Q: What is the target, and where does the binder sit?

A: It is a DUF3168 domain-containing protein from Rhizobiaceae, and the site is mostly β-strands and an adjoining loop. Every structure and binding effect here is computed, not measured in a laboratory.

Q: The target sequence is: MTLTPSLDLQDMIYRRLISDETITWPVFDRSPDNQPTSPVGYIEFGPEDIQEDDDECITGTNHQFQVDLYRNQDGMADLKQQMGLVKQSLHNYPGELTDNALHSIRYIRSTVVKEPDGINYHGVVQFEALVESDIS

The starting 80-residue minibinder is: QPLSPEEAEQRRQFQEFFRAFLEAEDNDDDGGGGSLSDDDDDEVFVDLSRFGFDPFAPLYREMVREFLRELARRRRRRRQ

In silico complex, binder last:
């Protein structure tokens, strides 16, 4: 079975985040219906946007994805620290994909949103990955 | 699906807030970056608690996702 670029990328990112010993918050591959109350918080895969990148003679895709972090308002400093660790874990990470080729991953921007419930913070770390689907 | 009058007003309020936020973000640009602390300069804080909206409402999630896409797009243009 050949993984699509998106699935291949997500699997590598997941494996990287759970193996990084500096990241102490649990990492989930799907969002719960509600944010659970947790002193540590949670990390989840966020939405991904994909664009074709027909640079030169290699077929590739540009994957604009984000990692979501959730923590209650008493943990703002812990949230910002974990966001920085997620950034360090993935920025320029020389990972290998299974059925595709990872050209690069780069950090773009971090955003902290105080949610409309006035209780929770939502941290967002945004990345861009260039993936070559060179299965020729 | 068409928005209720209340939802349409919420969308308008979000769009006005995000537009003003993005304009202020452009004015606070640090002059083109190029430092090792790009990461610190790229951290953005947005306080949405004043709106009192349901954070699980599809409209809220859609509007925030569009806003986050625009923030990322503007950062990528700066790095070009």
């Amino acid at each position: 079975m050949t993984l699509t670029p998106s699935l291949d990328l997500q699997d590598m990112i997941y494996r990287r985040l759970i193996s990084d010993e500096t990241i102490t918050w649990p990492v989930f591959d799907r969002s719960p219906d509600n944010q659970p109350t947790s002193p540590v918080g949670y990390i989840e895969f966020g939405p991904e946007d994909i664009q074709e990148d027909d640079d030169e003679c290699i077929t590739g895709t540009n994957h604009q994805f984000q990692v979501d972090l959730y923590r209650n308002q008493d943990g703002m400093a812990d949230l910002k620290q974990q966001m920085g660790l997620v950034k360090q874990s993935l920025h320029n990470y020389p990972g290998e994909l299974t059925d595709n080729a990872l050209h690069s991953i780069r950090y773009i921007r971090s955003t902290v949103v105080k949610e409309p419930d006035g209780i929770n913070y939502h941290g967002v770390v945004q990345f861009e990955a260039l993936v070559e689907s060179d299965i020729s | 699906q068409p928005l209720s009058p209340e939802e349409a007003e919420q969308r308008r309020q979000f769009q006005e807030f995000f537009r003003a936020f993005l304009e202020a973000e452009d004015n606070d640009d640090d002059g083109g970056g190029g430092s090792l602390s790009d990461d610190d300069d790229d951290e953005v804080f947005v306080d949405l608690s004043r709106f009192g909206f349901d954070p699980f409402a599809p409209l809220y999630r859609e509007m925030v996702r569009e806003f986050l896409r625009e923030l990322a797009r503007r950062r990528r243009r700066r790095r070009q």

How do they meet?

A: Binder residues 42 to 48 pair backbone to backbone with target S110, V112 and K114, while the binder's second helix lies across the target's sheet. Each round mutates the incumbent, the best binder so far.

Q: Round 1 tries D47M, L48K and P55N. Do they weaken or strengthen the association?

A: They are predicted to weaken it greatly, so the starting design stays. Binder D47 originally touches target K114, while L48 and P55 flank target P116. Losing that nonpolar cover may hurt, but the variant cannot be placed reliably.

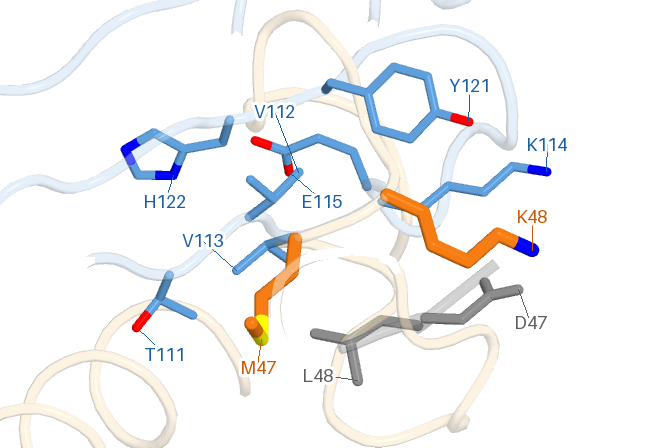
L48K and D47M overlaid on the earlier pose near target V113 and K114, with old side chains gray, new ones orange and target residues blue. In every panel, a dashed line is a polar contact in that particular model; the text follows the consensus of the predictions, so the two can differ.

Q: Does round 2, with D41P, L48F and V64K, retain less affinity?

A: No, it is predicted to hold more and becomes the incumbent. Binder K64 gains a salt bridge to target E115 and a hydrogen bond to target H122, where valine makes no lasting contact. F48 keeps leucine's contacts with target V113, K114 and P116, and position 41 stays unengaged. The lysine is a plausible contributor, though not tested alone.

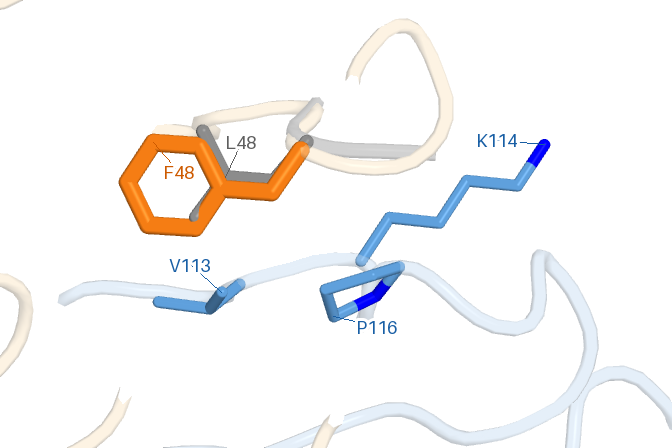
L48F beside target V113, K114 and P116.

Q: Would round 3, with V46I, A72H and R79Q, outcompete the incumbent?

A: No, it is expected to lose and is dropped. Binder I46 adds contact with target T111, and H72 reaches well beyond alanine to target Q64, F65, I108 and F127. However, Q79 loses arginine's hydrogen bond to target Y107, and binder R76 loses packing, perhaps displaced by the histidine.

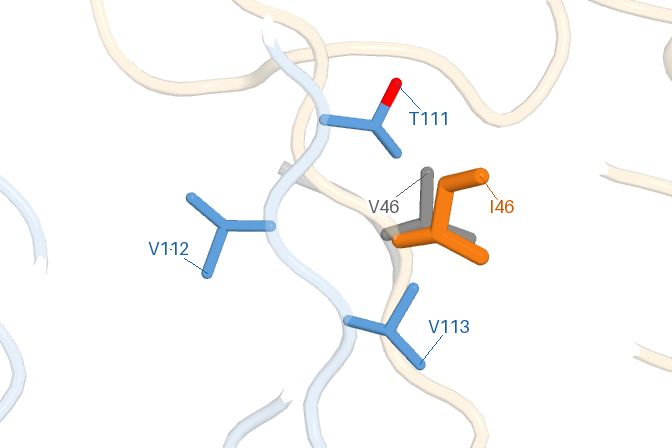
V46I beside target T111, V112 and V113.

Q: Round 4 brings V46I, K64V and L68N. Is the association weaker or stronger?

A: Much weaker in the prediction, so the incumbent stands. No dependable structure emerges. Valine cannot keep the salt bridge to target E115, and polar asparagine probably suits target T111 and V124 less than leucine does.

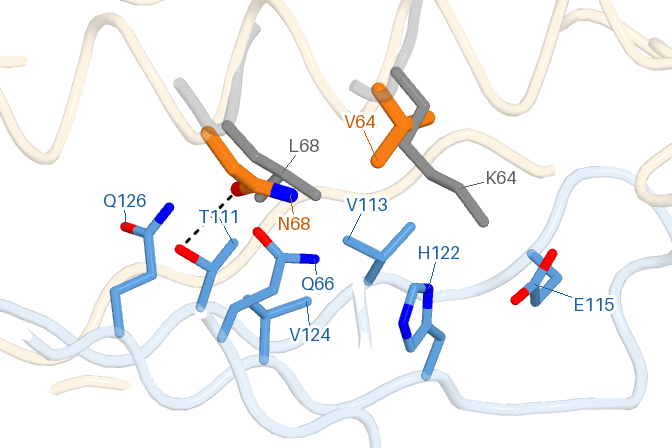
L68N and K64V near target T111, E115, H122 and V124.

Q: Do D42Q, Y60Q and R76I leave less affinity in round 5?

A: Yes, far less is predicted, and they are discarded. Binder Q42 preserves aspartate's contacts, but Q60 loses tyrosine's hydrogen bond to target E115. I76 still touches target Q64 and I108, yet gives up the Q64 hydrogen bond and the contact with target E128. Those polar partners may matter.

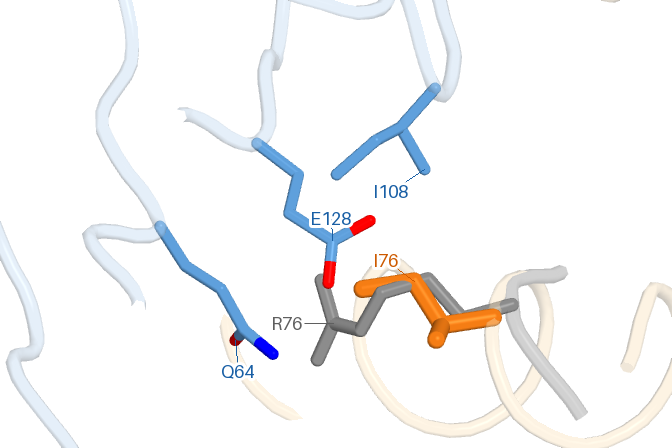
R76I beside target Q64, I108 and E128.

Q: Would round 6's D42N, E43R and R61Y beat the incumbent?

A: No, they are predicted to lose heavily and are left behind. Binder D42 pairs with target S110, E43 grazes target K80, and R61 has no regular partner. Added positive charge near that lysine could be unfavorable, but the new placement is too uncertain to tell.

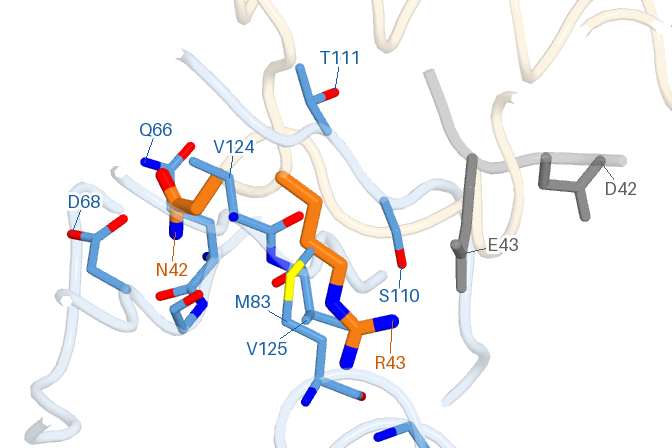
E43R and D42N overlaid on the earlier pose near target K87, S110 and T111.

Q: In round 7, do E25D, F53M and K64Q weaken or strengthen binding?

A: Neither, by prediction, so nothing changes. Binder D25 loses the salt bridge to target R109, and Q64 loses the one to target E115 while still bonding to H122. M53 keeps phenylalanine's packing and adds backbone hydrogen bonds to target P116 and D117, which may compensate.

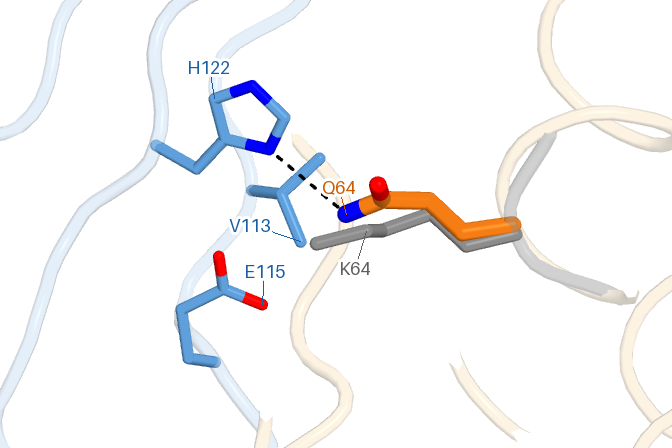
K64Q beside target V113, E115 and H122.

Q: Does round 8, with V46Q, S49Y and Y60R, retain less affinity?

A: Yes, much less is expected, and the incumbent remains. Binder V46 belongs to the paired strand, S49 touches target K114, and Y60 rests against target E115 and P116. Without a trustworthy model of the variant, the contacts cannot say which mutation hurts.

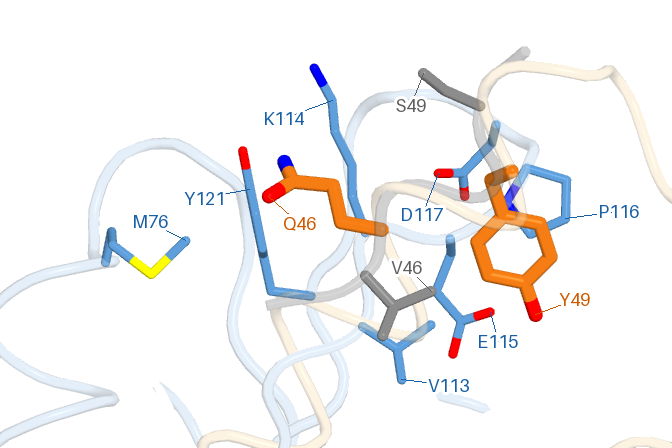
S49Y and V46Q overlaid on the earlier pose near target V113, K114 and P116.

Q: Would E25L, P55Q and K64V outcompete the incumbent in round 9?

A: No, they are predicted to fall far behind and are dropped. The salt bridges to target R109 and E115 vanish, and binder Q55 lacks proline's contacts with target P116 and D117. Binder Y60 and R69 also lose polar bonds, suggesting a wider loosening.

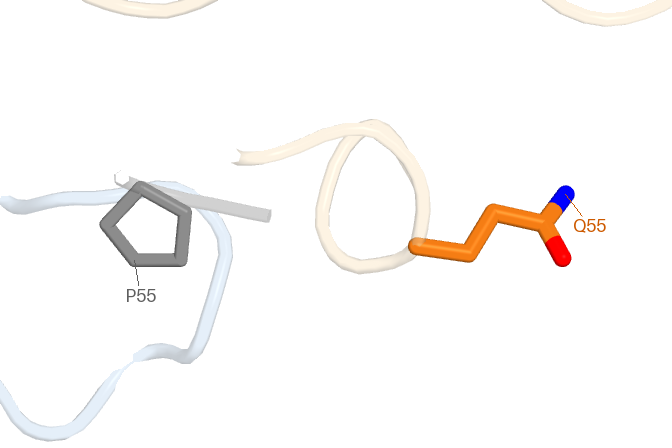
P55Q with the old binder overlaid on the new pose and no target residue close enough to draw.

Q: Round 10 tries V44M, D47E and R75M. Is binding weakened or strengthened?

A: Sharply weakened, as computed, so none is kept. The original residues touch target T111, K114 and I108, respectively. Replacing β-branched valine might unsettle the binder's strand, although there is no reliable complex to check.

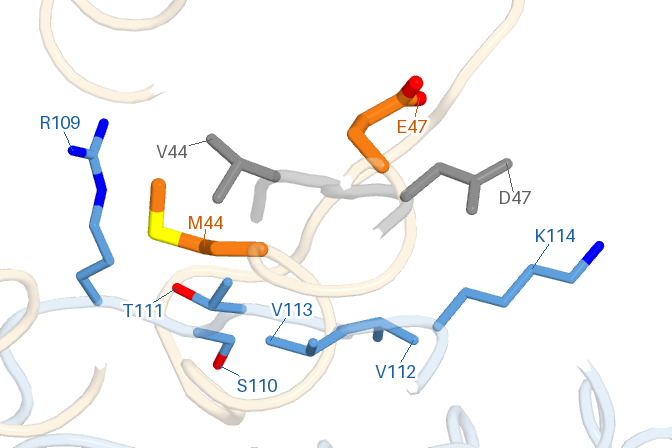
V44M and D47E overlaid on the earlier pose along target R109 to K114.

Q: Does round 11, with P55Q, R75G and R79Q, retain less affinity?

A: No, it is predicted to hold more and takes over. Binder Q55 keeps proline's packing and adds hydrogen bonds to target D117. G75 gives up most contact with target I108 but removes a positive charge near target R109. Q79 keeps the bond to target Y107 and adds one to R106. Both glutamines lack these contacts in earlier rounds, so context appears important.

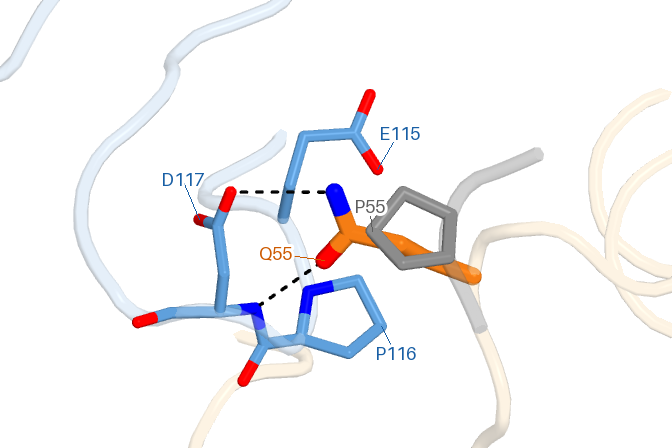
P55Q beside target E115, P116 and D117.

Q: Would round 12's D47Q, K64L and R76N outcompete this incumbent?

A: No, a large loss is predicted, and they are set aside. The variant's position is unresolved. Leucine cannot replace lysine's bonds to target E115 and H122, and asparagine may be too short to span target Q64, I108 and E128. Binder D47's contact with target K114 could also suffer.

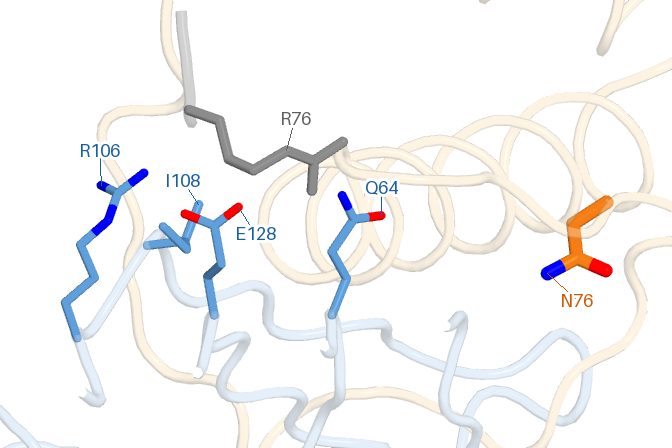
R76N overlaid on the earlier pose near target Q64, I108 and E128.

Q: Do E43D, V46A and R74W weaken or strengthen the association in round 13?

A: They greatly weaken the predicted association, so the incumbent holds. Binder E43 and R74 only brush the target, whereas V46 pairs with target V112 and K114. Alanine favors strands less than valine, a possible cause, but no credible arrangement is available.

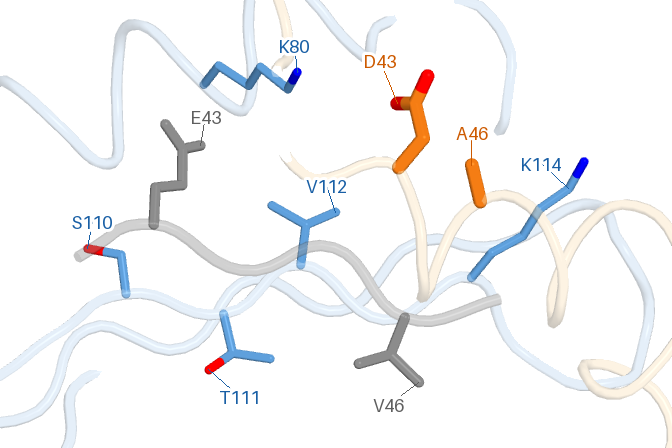
V46A and E43D overlaid on the earlier pose near target K80, V112 and K114.

Q: Does round 14, with V46I, F53L and R65Q, retain less affinity?

A: Yes, the modelled affinity is lower, and it is dropped. Binder I46 gains contact with target T111, and L53, like phenylalanine, touches target P116. Q65 keeps contacts with target P47 and Q66 but loses arginine's salt bridge to target D49, which may contribute.

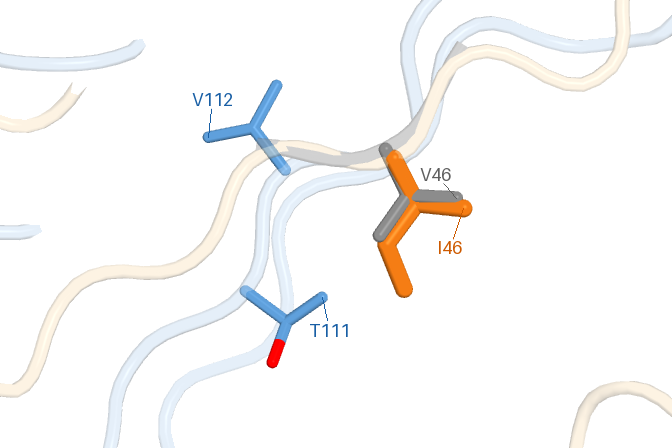
V46I beside target T111 and V112.

Q: Would V46I, F67M and A72L outcompete the incumbent in round 15?

A: Yes, the prediction suggests so, and all three carry forward. Binder L72 settles against target Q64, I108 and Q126, plausibly filling space that alanine leaves open. I46 keeps the backbone pairing, and M67 makes only faint new contacts. Binder K64 gains packing, while R65 loses its bonds to target D49 and Q66.

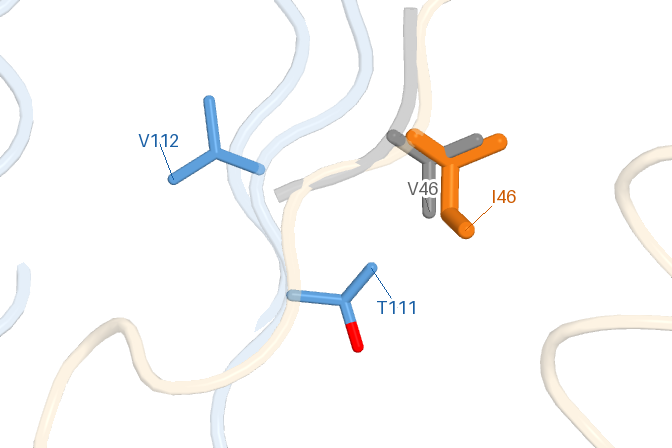
V46I next to target T111 and V112.

Q: Round 16 tries E25L, D29E and R65Q. Do they weaken or strengthen binding?

A: Neither, as predicted, so the incumbent stays. Binder L25 loses the salt bridge to target R109, and position 29 remains unengaged. Q65 touches target P47 and hydrogen-bonds to target Q66, possibly offsetting that loss. Unlike in round 14, the replaced arginine has no steady contact to surrender.

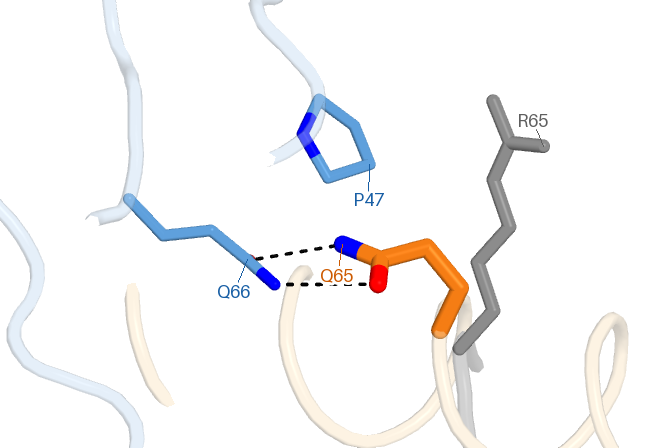
R65Q beside target P47 and Q66.

Q: Which design is best overall?

A: The round 15 design, predicted to bind far better than the start. It carries D41P, V46I, L48F, P55Q, V64K, F67M, A72L, R75G and R79Q.

Its sequence is: QPLSPEEAEQRRQFQEFFRAFLEAEDNDDDGGGGSLSDDDPDEVFIDFSRFGFDQFAPLYREMKREMLRELLRRGRRRQQ

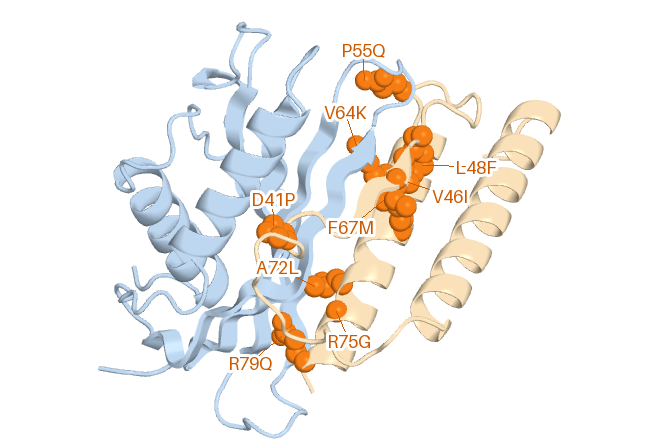
The final complex, with the target pale blue, the binder pale orange and side chains that differ from the start as orange spheres.

Q: What does this target want from a binder?

A: The predictions favor a strand paired with target V112 and K114, with β-branched residues at binder positions 44 and 46. Around target P116, they favor nonpolar cover from binder 48 and 53, with binder Y60 and K64 bonding to target E115 and binder Q55 reaching target D117. Along the helix, they favor leucines at 68 and 72 against the sheet, R76 near target E128, and uncharged residues at 75 and 79 near the target's arginines.

They disfavor variants with alanine or glutamine at binder 46, lysine at 48, a replacement for Y60 or R76, a nonpolar residue at 64, or asparagine at 68. Because the mutations come in groups, each individual preference is an inference.